# Designing a minibinder against a Peptidase C51 domain-containing protein

Target, Peptidase C51 domain-containing protein: MTTAAQPAEPVEAAIEYALKLSGVPYGWWRGGDIPKKAPMWAEDGPAPAPEMVESCNCAGLTNLMLRSVGQPLPSHKDNGCGGTGAYGAVYASVWQSFDLETIYPRGTLLLRKYRSVEDQGHVAVVLEPAGRDAKVLQSHCAGFPSTSPGVNATYTVAESHCGGYYEFAVLPTDWLQPARSGQPASA

Starting binder: SKEELRRIAREKLREYRAIAVERGDARLIGDLNQFADALNHGRLDSEEDLAEHRQEFTEHFLERISEQ

Folding the sequences together gives this model.
Amino acid sequence: MTTAAQPAEPVEAAIEYALKLSGVPYGWWRGGDIPKKAPMWAEDGPAPAPEMVESCNCAGLTNLMLRSVGQPLPSHKDNGCGGTGAYGAVYASVWQSFDLETIYPRGTLLLRKYRSVEDQGHVAVVLEPAGRDAKVLQSHCAGFPSTSPGVNATYTVAESHCGGYYEFAVLPTDWLQPARSGQPASA
Amino acid sequence: SKEELRRIAREKLREYRAIAVERGDARLIGDLNQFADALNHGRLDSEEDLAEHRQEFTEHFLERISEQ
């Protein structure tokens, strides 16, 4: 029998961290500052205290979630580091095709893949197992959909999908808590 | 216009991204994608913002690619 592991603790900790970012405006991930000498949108290491985050974009939010629980940012030689292309490339072995009628668990990553400079895709996080009516946590700009830019949970899966937007889903244990331990070692 | 400047900047980013992909430089690809995101979502709306990003972006990119 497995002990009461912490399989949900990293997922809940990441979501708790990200919810503290609610209301942070949309911007490139490094606190909203225009990048200076080095664009530093995908920093490794521990997540900053939430009050230090001045802005973030869609993948910036999920990067901070990964950092908050000690998971590495996705990185791929052809698709980059920390962006939607990297998310697509790195998690391709574990994703599912998105289906609007599927009930995804809390913490599921919804992904629109990188396509081009003009359409870089998007990521959002399912907050509840309520299928198409579940709220998603995301950071999005004004534009489409156009109200409440920045970090928010205003929209449902169906509303943010808008009939065709998301392509893939990654279960919370596959991105926020990939299997990393074997059986516990006996002391 | 701002839209025209963004269009020109995106074309440059596309060119630079192709070079970064050819080199397999995941960090540089990510940095270029982040600049593209800023352009697509209106954060580079003034000549001042564009000048700051253009200088840093060009210096960063050229240094990275010219080291080989």

Every structure and outcome here is a computational prediction, not a laboratory measurement.

## Helix 2 and its neighbours

Round 1. What does swapping A to S at position 26 of the binder do to binding?

Result: Predicted binding suffers, and the starting design remains the current lead. In helix 2, A26 rests against target G80 and makes a backbone-to-backbone hydrogen bond with C81. The serine variant cannot be placed reliably. Serine has the same backbone, so its added hydroxyl may be what fits poorly.

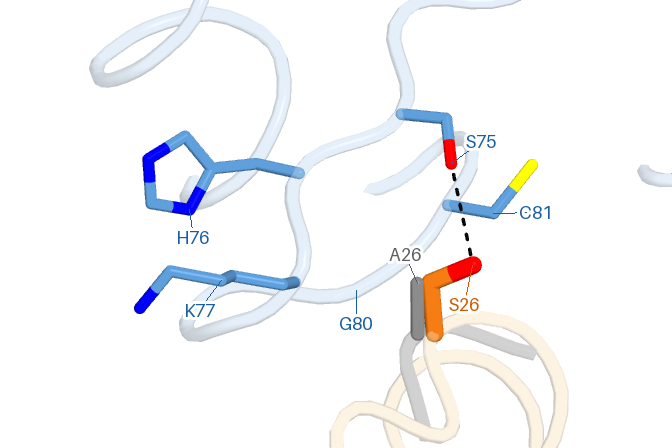
A to S at position 26, with the old side chain gray, the new one orange and target residues, including G80 and C81, blue. Only one of the repeated predictions is pictured each time, with dashes for its possible hydrogen bonds; a bond that most other predictions lack is treated as absent in the text.

Round 2. Can a variant with G to N at position 24 out-bind the current lead?

Result: No, it is predicted to fall short. This loop glycine only grazes target K77, and the variant's placement is uncertain. So faint a contact explains little, but the loop may need a backbone shape that glycine adopts easily.

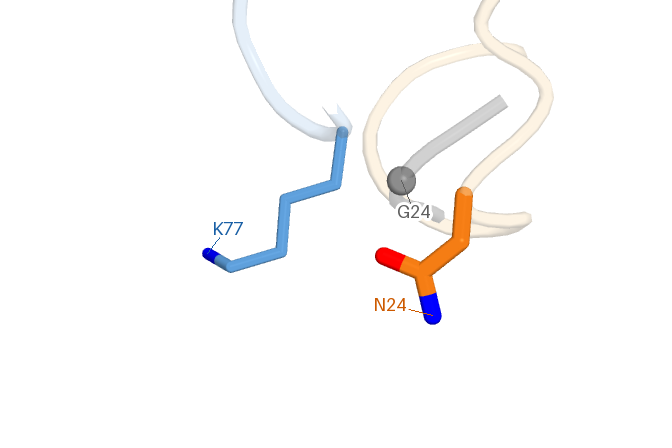
G to N at position 24, beside target K77.

Round 3. How would the binder fare with R to A at position 17, A to Y at 26, Q to S at 34 and F to M at 35?

Result: It is expected to bind worse than the current lead. R17, in helix 1, lies against target Y114 and hydrogen-bonds to it. In helix 2, A26 meets target G80, Q34 touches target W28 and W41 while hydrogen-bonding to N57, and binder F35 has no consistent partner. No dependable complex emerges after the swaps. Shortened polar side chains or crowding at position 26 could be responsible.

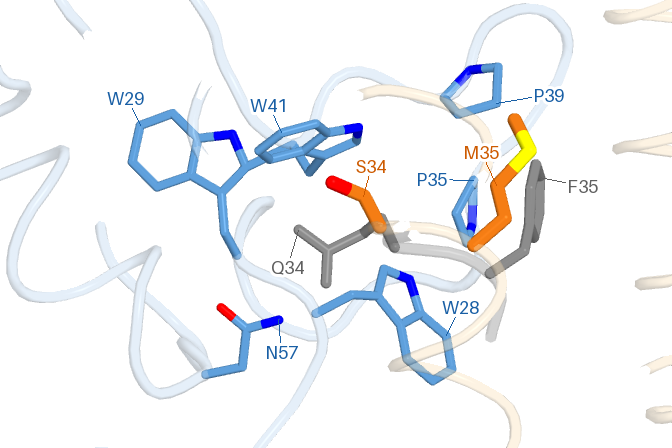
Q to S at position 34 and F to M at 35, overlaid on the earlier pose near target W28, W41 and N57.

Round 4. Is I to D at position 29 worth pursuing?

Result: No, modelled binding is weaker than the current lead's. I29, in helix 2, nestles against target D78 and G80, whereas the variant finds no convincing position. Aspartate plausibly gives up nonpolar packing while bringing a negative charge close to another.

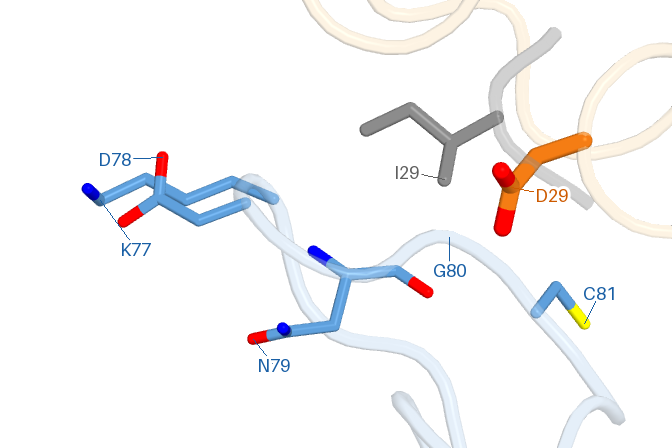
I to D at position 29, near target D78 and G80.

Round 5. Would V to Y at position 21, G to D at 24, A to T at 36 and H to V at 41 be preferred over the current lead?

Result: No, the current lead is predicted to bind better. V21, G24 and A36 only skim the target, but H41, in helix 2, leans on target Y26 and C141. How the variant docks is unresolved. Losing the histidine ring may matter, though the swaps cannot be separated.

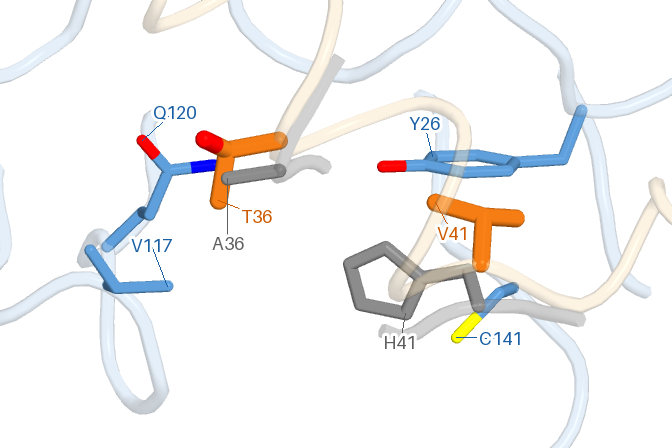
H to V at position 41 and A to T at 36, overlaid on the earlier pose near target Y26, V117, Q120 and C141.

Round 6. What is the effect of R to P at position 17, A to L at 38, R to M at 43 and H to F at 60?

Result: Computed binding drops below the current lead's. Beforehand, R17 engages target Y114, A38 sits against target W28, loop residue R43 hydrogen-bonds to the backbone of target Y26, and H60 in helix 3 brushes target K37. The variant has no trustworthy placement. Proline could disrupt helix 1, or leucine could crowd the tryptophan, but neither is tested alone.

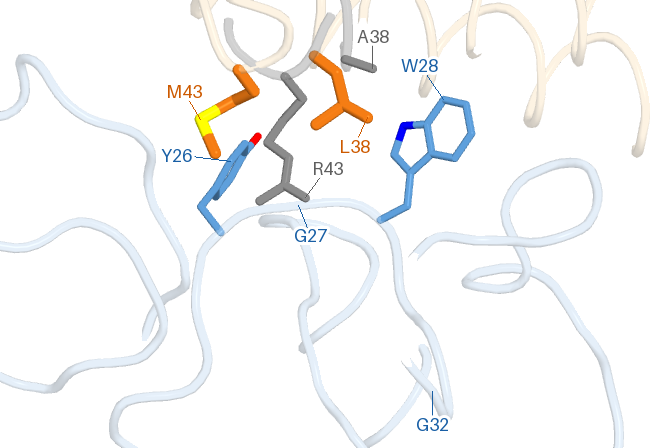
R to M at position 43 and A to L at 38, near target Y26, G27 and W28.

## The target's tryptophan patch

Round 7. Can Q to L at position 34 out-bind the current lead?

Result: No, it falls short in the prediction, and its binding geometry is unclear. Leucine might seem suited to target W28 and W41, but it cannot reproduce glutamine's hydrogen bond to target N57. This suggests that the site needs a polar tip as well as packing.

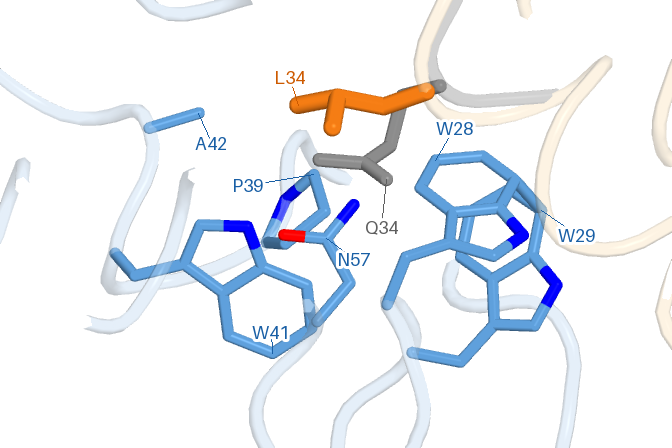
Q to L at position 34, among target W28, W41 and N57.

Round 8. Were the binder to carry A to G at position 38, how would it fare?

Result: It is expected to bind far better, and becomes the current lead. Alanine presses against target W28, while glycine only lightly touches W28 and W29. Binder R10 also loses its contact with target V117. Reduced contact does not itself explain the gain. Glycine usually destabilises a helix, but removing the methyl group may let this one settle more comfortably beside the tryptophans.

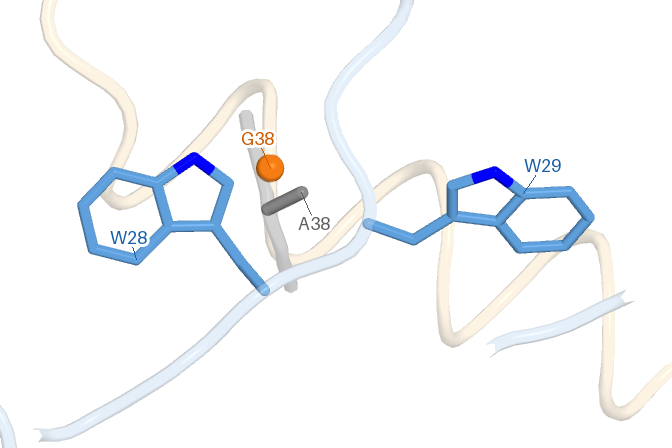
A to G at position 38, beside target W28 and W29.

Round 9. Is a variant with Q to Y at position 34, F to T at 35, D to Y at 37 and R to T at 43 worth pursuing?

Result: No, its predicted binding is far worse. In the current lead, Q34 hydrogen-bonds to target W41 and N57, and D37 to target Y26 and N57. F35 rests on target W29, and R43 grazes target W28. The variant yields no credible complex. Bulky tyrosines may break up the polar network, although no single swap can be blamed.

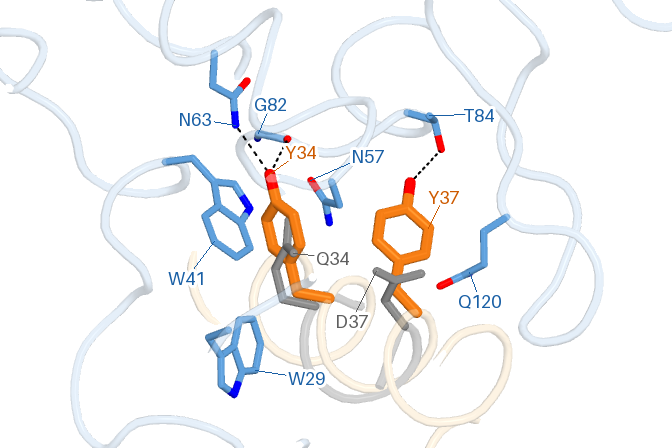
Q to Y at position 34 and D to Y at 37, near target W41 and N57.

## Around target Y114 and the interface rim

Round 10. Would N to D at position 33 be preferred for engaging the target?

Result: Yes, it is predicted to bind better and becomes the current lead, retaining G38. This helix 2 residue keeps its backbone hydrogen bond to target Q120, adds a hydrogen bond to target Y114 and now packs against both. Elsewhere, binder Q34 gains contact with target P39 and A42, while binder L13 leaves target V117. The two side chains are similar in size, so the benefit may come from charge.

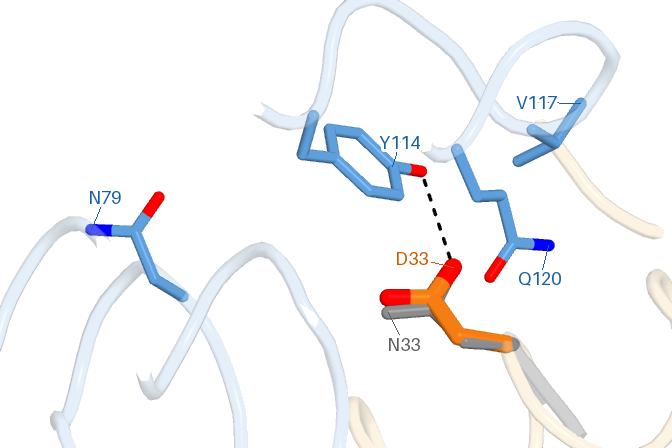
N to D at position 33, near target Y114 and Q120.

Round 11. How does D to A at position 31 affect binding?

Result: Modelled binding suffers, so the current lead stands. D31, in helix 2, lies against target W29, whereas alanine makes no lasting contact. Binder Q34 also loses target P39 and A42, and binder F61 loses target W29, suggesting that the surrounding interface loosens.

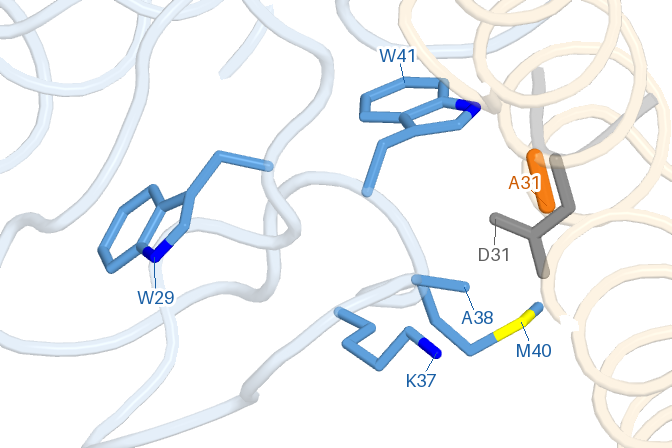
D to A at position 31, near target W29 and W41.

Round 12. Can R to G at position 10, R to M at 17, R to I at 27 and E to R at 52 together out-bind the current lead?

Result: No, they are predicted to fall far short. Beforehand, R10 touches target E118, R17 bonds to target Y114, and E52 in helix 3 bonds to the backbone of target G32. R27 forms a salt bridge with target D44 and a hydrogen bond to the backbone of A42. The variant cannot be positioned with certainty, plausibly because several polar links go at once.

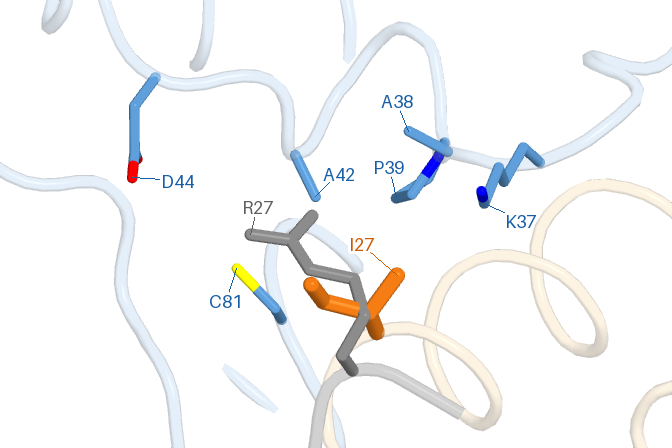
R to I at position 27, near target A42 and D44.

Round 13. How would the binder fare with R to L at position 10, D to A at 31, R to L at 43 and L to V at 44?

Result: It is expected to bind better, and all four swaps pass into the current lead. Where R43 only brushed target W28, L43 fits against target Y26, G27 and W28. L10 makes fainter contact with target E118 than arginine did, and A31 and V44 have no regular partners. Binder A36 gains target V117, while Q34 loses target A42 and F61 loses target W29.

Leucine's nonpolar fit against aromatic rings is a plausible source of the gain, but it is not isolated. The swap at position 31 is unfavourable alone, so the others may be offsetting it.

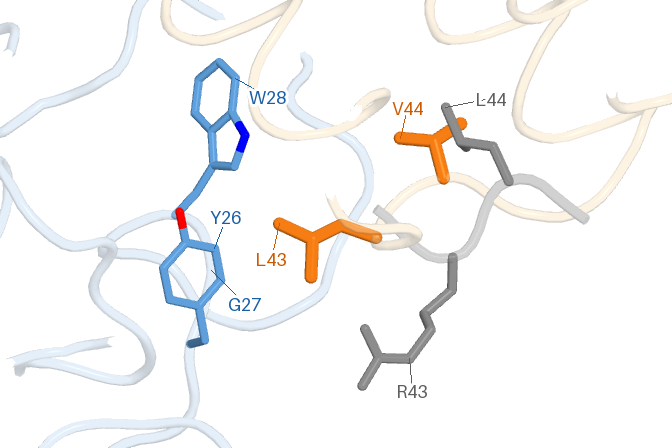
R to L at position 43 and L to V at 44, near target Y26, G27 and W28.

## The middle of helix 2

Round 14. Is D to N at position 33 worth pursuing?

Result: No, computed binding is worse, and the current lead keeps D33. Asparagine makes the same hydrogen bonds and packing with target Y114 and Q120, so the contacts do not explain the loss. Together with round 10, this points tentatively to the negative charge.

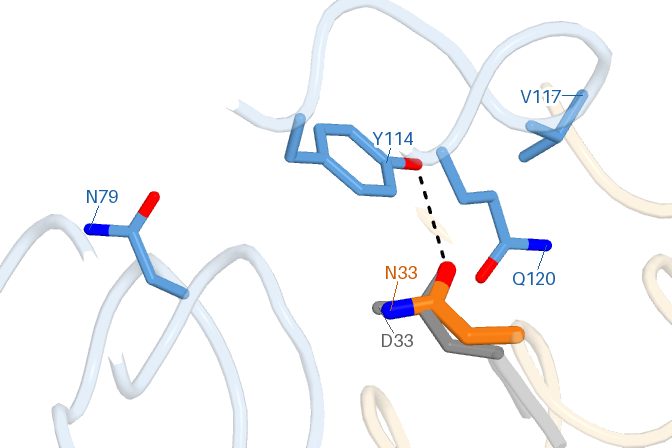
D to N at position 33, near target Y114 and Q120.

Round 15. Would F to V at position 35 be preferred over the current lead?

Result: No, they are predicted to bind about equally, and F35 stays. Phenylalanine now rests on target W28, which the smaller valine scarcely reaches. Binder R27 also loses its hydrogen bond to the backbone of target A42. Neither contact appears essential here.

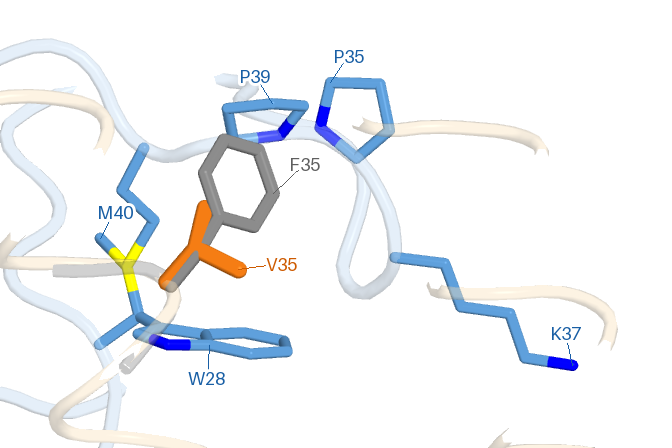
F to V at position 35, near target W28.

## What the target wants from a binder

The best design comes from round 13 and is predicted to bind far better than the start. It carries L10, A31, D33, G38, L43 and V44.

Final binder: SKEELRRIALEKLREYRAIAVERGDARLIGALDQFADGLNHGLVDSEEDLAEHRQEFTEHFLERISEQ

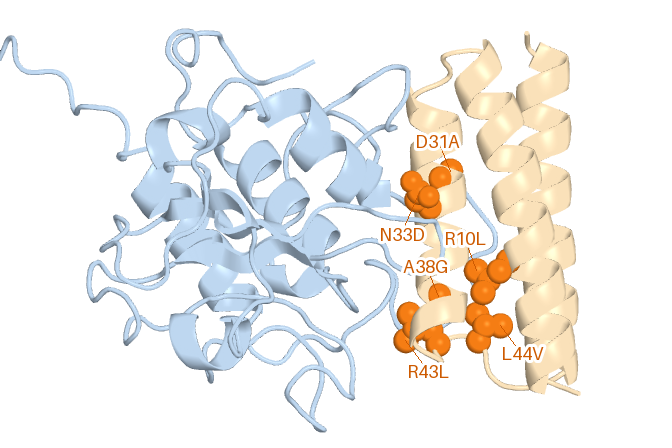
The final complex, with the target pale blue, the binder pale orange and side chains that differ from the start as orange spheres.

The predictions favor an interface carried by binder helix 2: a small alanine at 26 against target G80, nonpolar isoleucine at 29, aspartate at 33 beside target Y114 and Q120, and glycine at 38 by the tryptophans. Glutamine at 34 and aspartate at 37 supply hydrogen bonds to target N57.

Binder D37, H41, L43 and the arginines at 17 and 27 also appear useful, though they are changed only in groups. Binder R14 forms a salt bridge with target E118 but is never varied, and position 35 tolerates a smaller nonpolar side chain.

The predictions discourage serine at 26, aspartate at 29, asparagine at 24 or 33, leucine at 34, alanine at 31 on its own, and removing several polar links together.